Student: The target is an IclR family transcriptional regulator from Candidatus Rokubacteria bacterium.

Target sequence: MSARLEAPKSSLLPLLRALTARGYLAQGRAGEYRLGPGALDLGAAAPAQRELVEVARPAVVDLMRRTGETVFLGSLTSDRTSIVYVDKVESDHVIRYAGGVGDRRPLHATSSGKAILAFLAPEEREEILRSLSLSRHTERTVTSLPALRASLDEIRRAGVCVTIDELVPGASGIAAPVFDRYGRIAGACAIGGPTSRVRPRLQALAAEVKATARALSARLGHRPDDRASPRREGRRG

Starting minibinder: SLEELEREEMRLARELARRLAYLEELKRRMAEFRARMGGRAYFDPEYERIYREYVRQHREAVKVLKEFLRVMREIAEERRRQ

Backbone model:
Amino acid sequence: MSARLEAPKSSLLPLLRALTARGYLAQGRAGEYRLGPGALDLGAAAPAQRELVEVARPAVVDLMRRTGETVFLGSLTSDRTSIVYVDKVESDHVIRYAGGVGDRRPLHATSSGKAILAFLAPEEREEILRSLSLSRHTERTVTSLPALRASLDEIRRAGVCVTIDELVPGASGIAAPVFDRYGRIAGACAIGGPTSRVRPRLQALAAEVKATARALSARLGHRPDDRASPRREGRRG
Amino acid sequence: SLEELEREEMRLARELARRLAYLEELKRRMAEFRARMGGRAYFDPEYERIYREYVRQHREAVKVLKEFLRVMREIAEERRRQ
Repeated sequence: MSARLEAPKSSLLPLLRALTARGYLAQGRAGEYRLGPGALDLGAAAPAQRELVEVARPAVVDLMRRTGETVFLGSLTSDRTSIVYVDKVESDHVIRYAGGVGDRRPLHATSSGKAILAFLAPEEREEILRSLSLSRHTERTVTSLPALRASLDEIRRAGVCVTIDELVPGASGIAAPVFDRYGRIAGACAIGGPTSRVRPRLQALAAEVKATARALSARLGHRPDDRASPRREGRRG
Repeated sequence: SLEELEREEMRLARELARRLAYLEELKRRMAEFRARMGGRAYFDPEYERIYREYVRQHREAVKVLKEFLRVMREIAEERRRQ
């Protein structure tokens, strides 16, 4: 019976193909469909991930005011190959970072992408790294897997990623991870601007970005060390 | 019933098709701003308006997609009973 009534029939195939191509659906070996990673980008199952842009907006505006640089919020794309920017607050400077909302950016050449990679679960990170194209965009782009892994180790230790001229000559970025209540990556909070403004202020800007990302994670319900580690001295007070 | 579920499946499919077309149009309009204006696109109030609409519409599309998947699963289950 069920075989004779198999759906989808020809009338649904174009839609199912479009949804699968965009990562909204994944199809198993038996032909069954389930929710794909693309549905998690902006409307993921967890409420905190779905509201990330709305929750983040005041903190992102405040970070732009304090730093003078363009601030954006980046998220992993549904096919897990790229970063997409889902919010942006522009710098007041005439010359400023040109990243666009909705644009896809490489994971290995952006501060947001590397920050997300560094803090993904190890199995998920390794799966992505095995298939990731390390295209050269500049002479500074990390183009070997061992070098990328070493960079990700440093980012995990520092809690922040700095990129100098890695995607576009003369452009630099600083990004830190934002976590949801389950400790999973929800995105990255980042600044971007000309290297000439960013490089002299790296330490101060990195501290601002890290603090903002930490505050955003807390607003999403992240409790990194509530039960596992008593490293939250200042919060307990 | 299976007939009612299949009718609902087609209703949701048509709604998803419309929403996907709109999302693609919003993405295309943002890309046009970037192609025409380069970095200045990110300073344009219309660009930001389109972005906010895109985020809102993506969220709604995912809600419909979840319902569509639920109905597809119910159809499969009902077919196994028959």

Tutor: All the structures and binding effects here are computed predictions, and none has been measured.

Student: In the binder, F43 rests against the target's R96, and K66 against L35, near the like charge of R50. What does F43→W/K66→D do?

Tutor: Predicted binding is about the same, so the starting sequence remains the working design. The pose shifts: W43 adds contacts including Y97, V168 and P194, while D66 only grazes L35. Gains and losses may cancel.

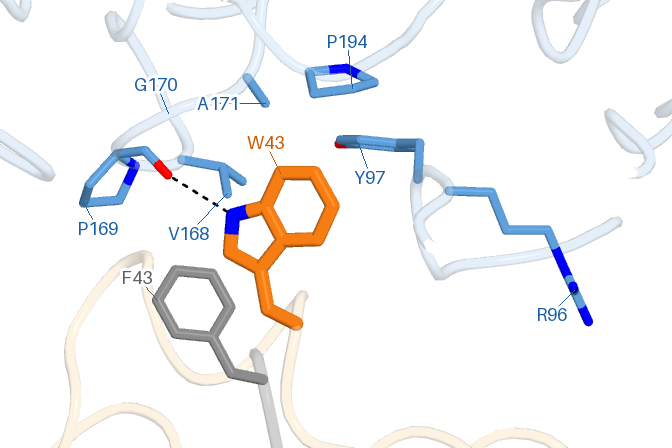
F43→W near target R96, Y97, V168 and P194, with the old side chain gray, the new one orange and target residues blue. Here and below, any dashes link polar atoms that lie close in one sampled model; some don't hold up in repeat predictions, and the text doesn't count them.

Student: Binder E24 forms a salt bridge with target R22, and Y51 touches V101. What about E24→D/Y51→W?

Tutor: The pair is predicted to bind more tightly and joins the working design. D24 keeps the salt bridge, and W51 spreads across target G100 to D103. The larger ring plausibly covers more surface, though either substitution could be responsible.

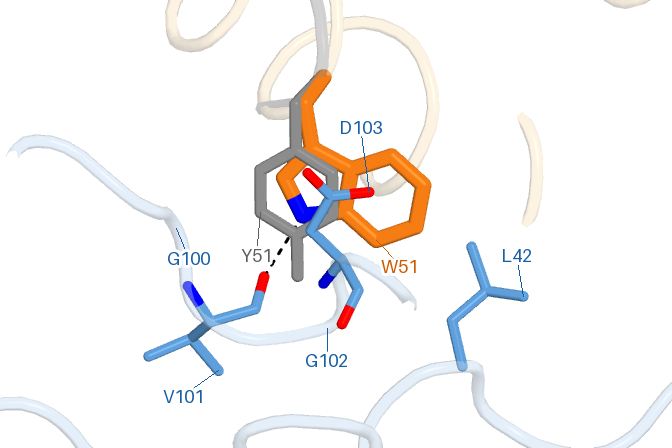
Y51→W beside target G100, V101, G102 and D103.

Student: Next is L20→E/Y42→F. Binder L20 lies against target L19 and Y24, while Y42 brushes A98, G99 and R105.

Tutor: That is a large predicted loss, with no reliable placement of the binder. Burying a charge against L19 and Y24 is a likely cost, but the missing tyrosine hydroxyl may also matter.

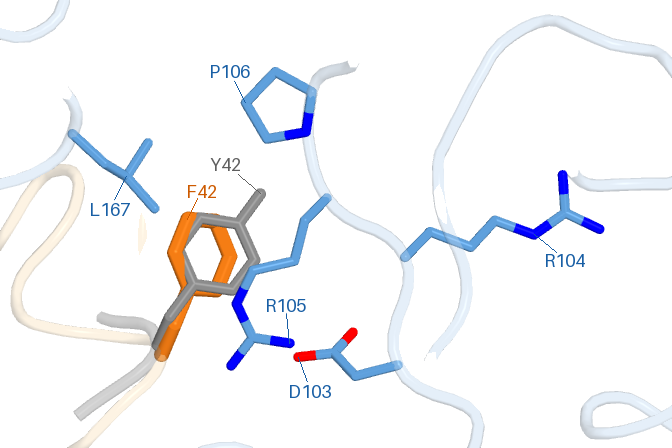
Y42→F near target R104, R105, P106 and L167.

Student: And A13→L/F68→Y? Binder A13 grazes target L12 and L15, and F68 sits against both, plus L16.

Tutor: The calculation strongly disfavors it and gives no trustworthy pose. This leucine-rich target helix may have little room for extra bulk or little tolerance for a hydroxyl.

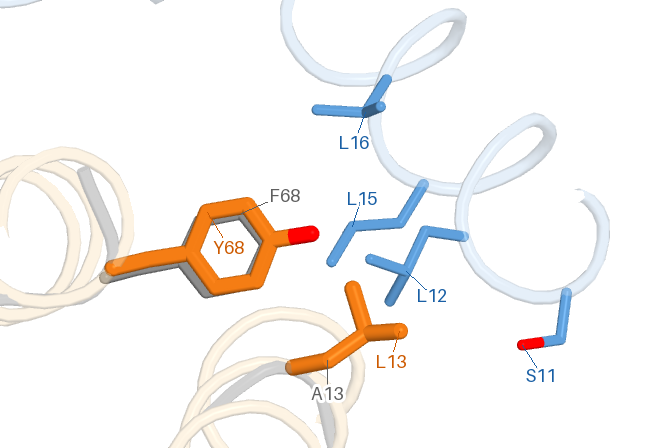
A13→L/F68→Y beside target S11, L12, L15 and L16.

Student: On the binder's third helix, L69 contacts target L25, Y33, R34 and L35, and M72 contacts L16. How does L69→A/M72→D fare?

Tutor: It is far less likely to bind, by the model, and the pose is uncertain. Alanine probably leaves a cavity, while aspartate puts a charge against leucine. Either could be costly.

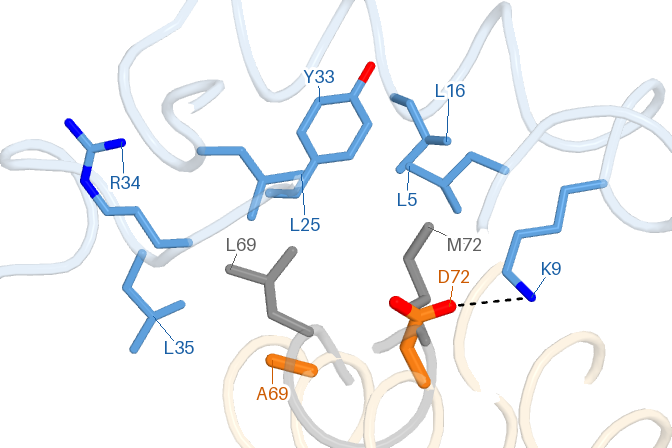
L69→A/M72→D near target L16, L25, Y33, R34 and L35.

Student: In the working design, binder R34 has no stable contact, and E48 sits near the target's similarly charged E90. What happens with R34→E/E48→Q?

Tutor: Predicted binding is much stronger, and both substitutions are carried forward. In a shifted pose, E34 forms a salt bridge with target R104, while Q48 rests on D103 and hydrogen-bonds to the R104 backbone. Better charge matching is a likely reason, though the step cannot divide the credit.

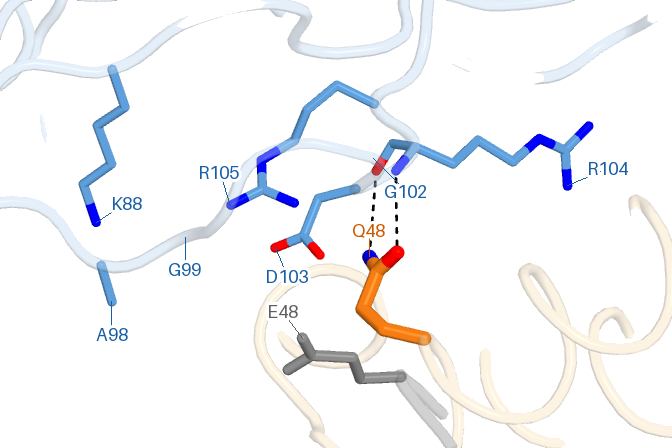
E48→Q beside target G102, D103, R104 and R105.

Student: Binder L16 touches target L15, and the backbone of G39 now hydrogen-bonds to H137. What of L16→D/G39→V?

Tutor: It is predicted to bind much more weakly. The binder moves, and although D16 still meets L15, the H137 bond and the E34 salt bridge disappear. Aspartate suits a leucine neighbor poorly, and valine may not accept the backbone shape glycine allows.

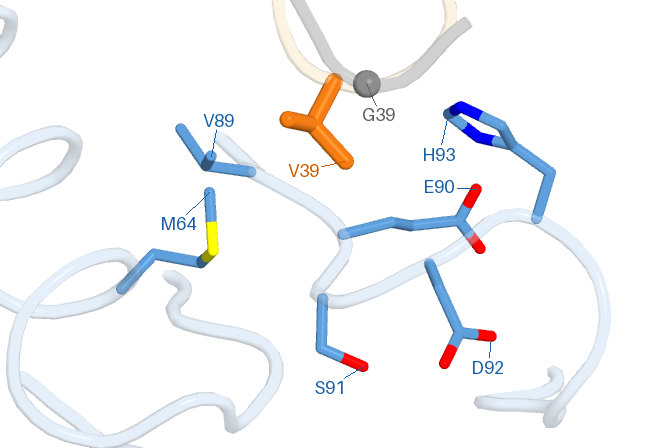
G39→V with target V89, E90, S91, D92 and H93.

Student: Binder Y42 now lies on target R105, P106 and L167, with a backbone hydrogen bond to R105. W51 contacts L42, T77 and R104 and bonds to the G102 backbone. How about Y42→E/W51→F?

Tutor: The predicted loss is large. The pose changes, with E42 pairing with target R184 and F51 moving to A45, A46 and P47. Glutamate lacks the ring and phenylalanine lacks the indole NH, which may together release this patch.

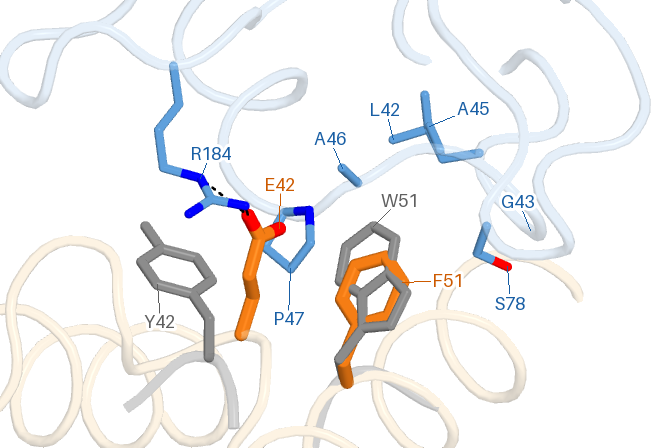
Y42→E/W51→F near target A45, A46, P47 and R184.

Student: Binder F43 touches target Y97, A98, R105, L167 and V168. What does F43→S do alone?

Tutor: Predicted binding is essentially unchanged, and the working design keeps F43. Serine makes no lasting contact, so the ring apparently contributes little despite its neighbors. That fits the earlier neutral step containing tryptophan here.

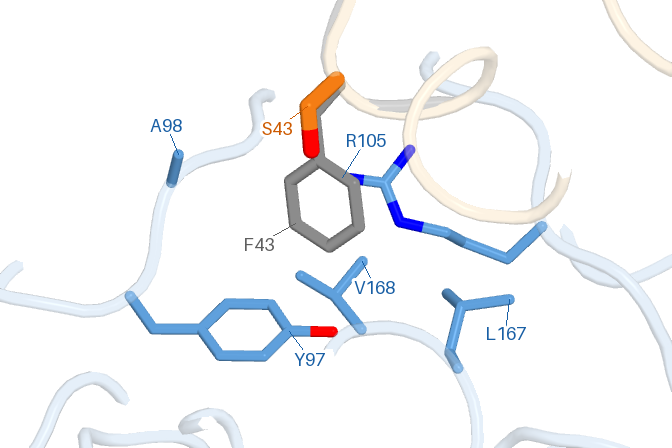
F43→S beside target Y97, A98, R105, L167 and V168.

Student: Binder L65 nestles among target L19, Y24, L25 and L35. And L65→I?

Tutor: The calculation favors it, so I65 enters the working design. It retains only L19 and Y24, but binder H58 gains hydrogen bonds to Y24 and the L40 backbone. Isoleucine's branching may let the helix settle better.

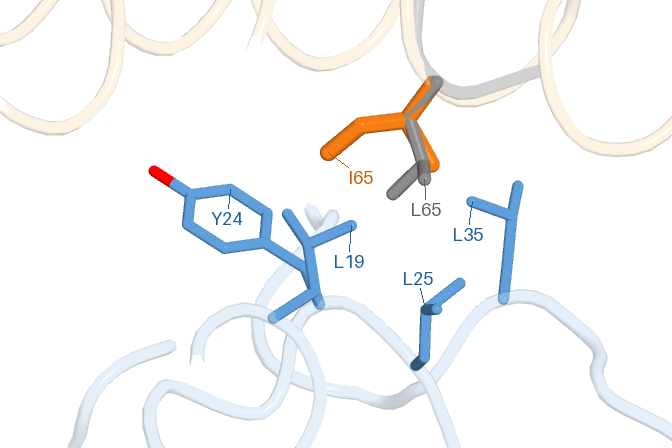
L65→I among target L19, Y24, L25 and L35.

Student: One helical turn away, binder V62 contacts target Y24 and A39. What about V62→A?

Tutor: Predicted binding is weaker. Alanine keeps A39 but loses Y24, and H58 loses its bond to the L40 backbone. The methyl group seems too small to fill the space.

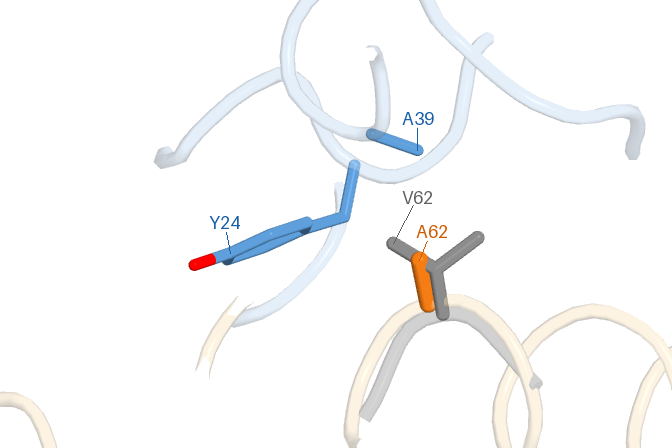
V62→A beside target Y24 and A39.

Student: And V62→N, replacing that same valine?

Tutor: That brings a large predicted loss. Asparagine hydrogen-bonds to the A39 backbone, yet the Y24 contact and the H58 bond to L40 go again, along with W51's contact with L42. Both variants suggest this spot needs nonpolar bulk.

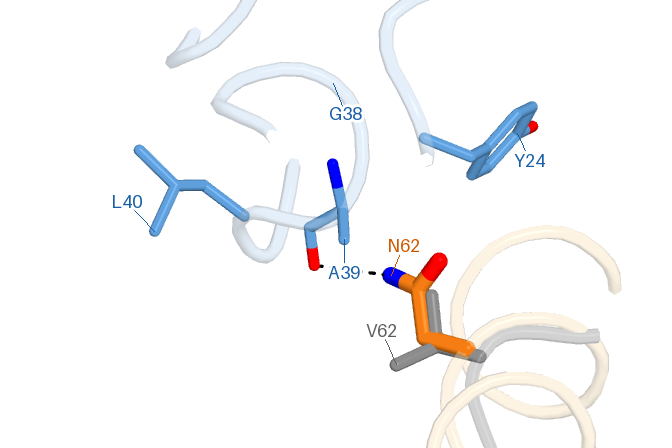
V62→N near target Y24, G38, A39 and L40.

Student: Binder E6 has a salt bridge to target K9, and Q48 contacts D103 and the R104 backbone. How does E6→D/Q48→Y do?

Tutor: It is much less likely to bind, by the model. D6 preserves the salt bridge, but the pose shifts, Y48 finds no steady partner, and E34 leaves R104. I suspect the loss of glutamine's amide, though it is not isolated.

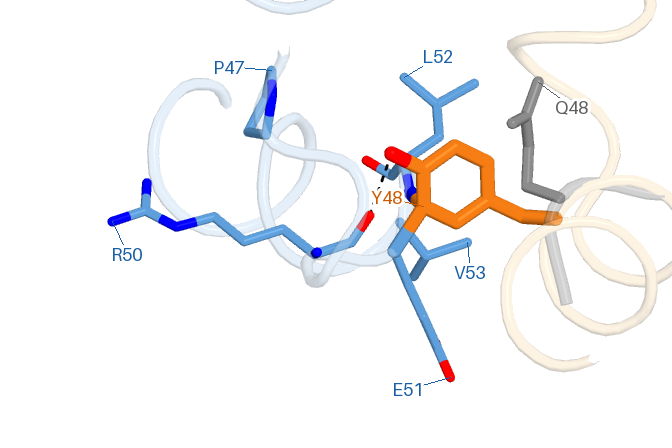
Q48→Y with target P47, R50, E51, L52 and V53.

Student: Consider Y42→F/W51→T, where binder Y42 covers target R105, P106 and L167, and W51 reaches L42, T77, G102 and R104.

Tutor: Predicted binding is far weaker. F42 loses P106 but keeps its other contacts, whereas T51 only skims R104. Losing tryptophan looks the greater cost, although Y42→F also featured in an earlier predicted loss.

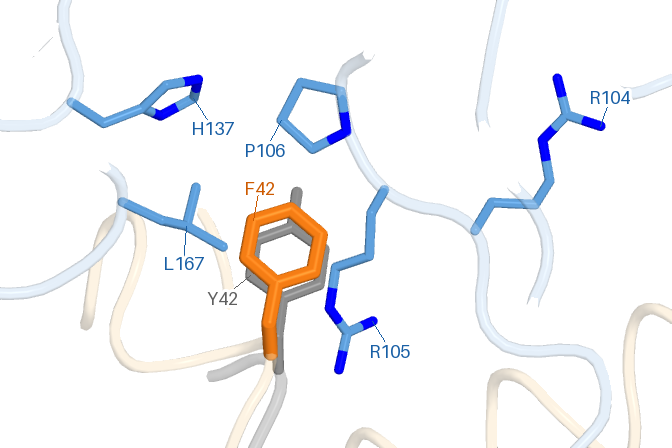
Y42→F beside target R104, R105, P106, H137 and L167.

Student: What about Q48→L/R79→K? Binder Q48 bonds to the target's R104 backbone, and R79 lies near the like charge of K9.

Tutor: The calculation strongly disfavors it. K79 touches target E6, while L48 has no stable contact. Like tyrosine, leucine fails to replace glutamine's hydrogen bond, which again points to position 48 without proving it.

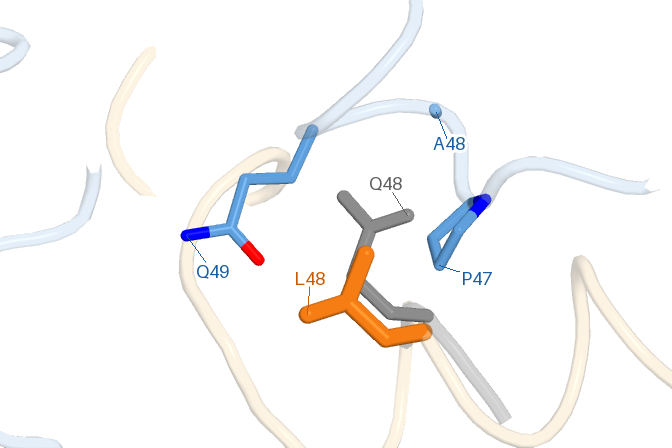
Q48→L with target P47, A48 and Q49.

Student: Binder R52 forms a salt bridge with target D103 and a hydrogen bond to the V101 backbone. What does R52→Y do?

Tutor: It is predicted to bind much more weakly. Y52 ends up against P47 in a shifted pose, and binder G39 and Y42 lose their backbone hydrogen bonds. Arginine's charge and hydrogen bonding probably anchor this region.

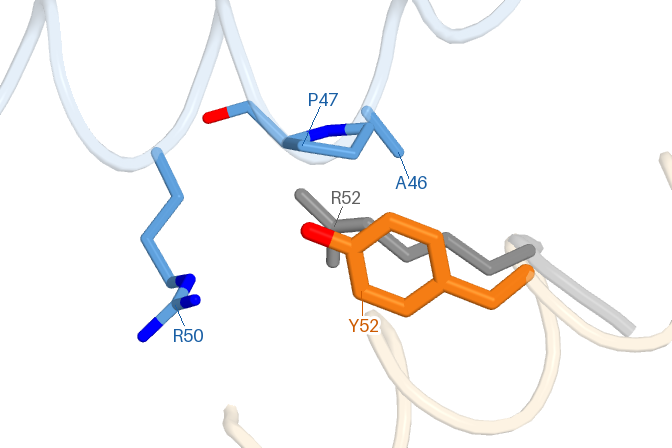
R52→Y with target A46, P47 and R50.

Student: Which design comes out best overall?

Tutor: The one carrying E24→D/R34→E/E48→Q/Y51→W/L65→I. Its modelled interface is confident, and it is predicted to bind much more tightly than the start.

Final sequence: SLEELEREEMRLARELARRLAYLDELKRRMAEFEARMGGRAYFDPEYQRIWREYVRQHREAVKVIKEFLRVMREIAEERRRQ

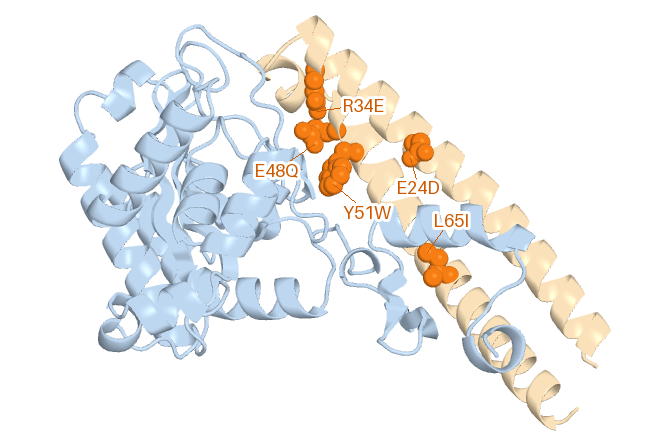
The final complex, with the target pale blue, the binder pale orange and the side chains that differ from the start as orange spheres.

Student: So what does this target want from a binder?

Tutor: The predictions favor nonpolar side chains at binder positions 16, 20, 68, 69 and 72, facing the target's leucine-rich helix and neighboring strands, although these were only changed in pairs. Single substitutions support valine at 62 and isoleucine at 65, both against target Y24.

Around target V101 to R105, they favor arginine at binder 52 for D103. Paired steps also point to glutamate at 34, glutamine at 48, tryptophan at 51 and tyrosine at 42, with glycine at 39 near H137. Position 43 appears tolerant.

The calculations argue against putting charges on the nonpolar face, shrinking 51 or 69, making 62 small or polar, and trading the polar side chains at 48 and 52 for hydrophobic or aromatic ones.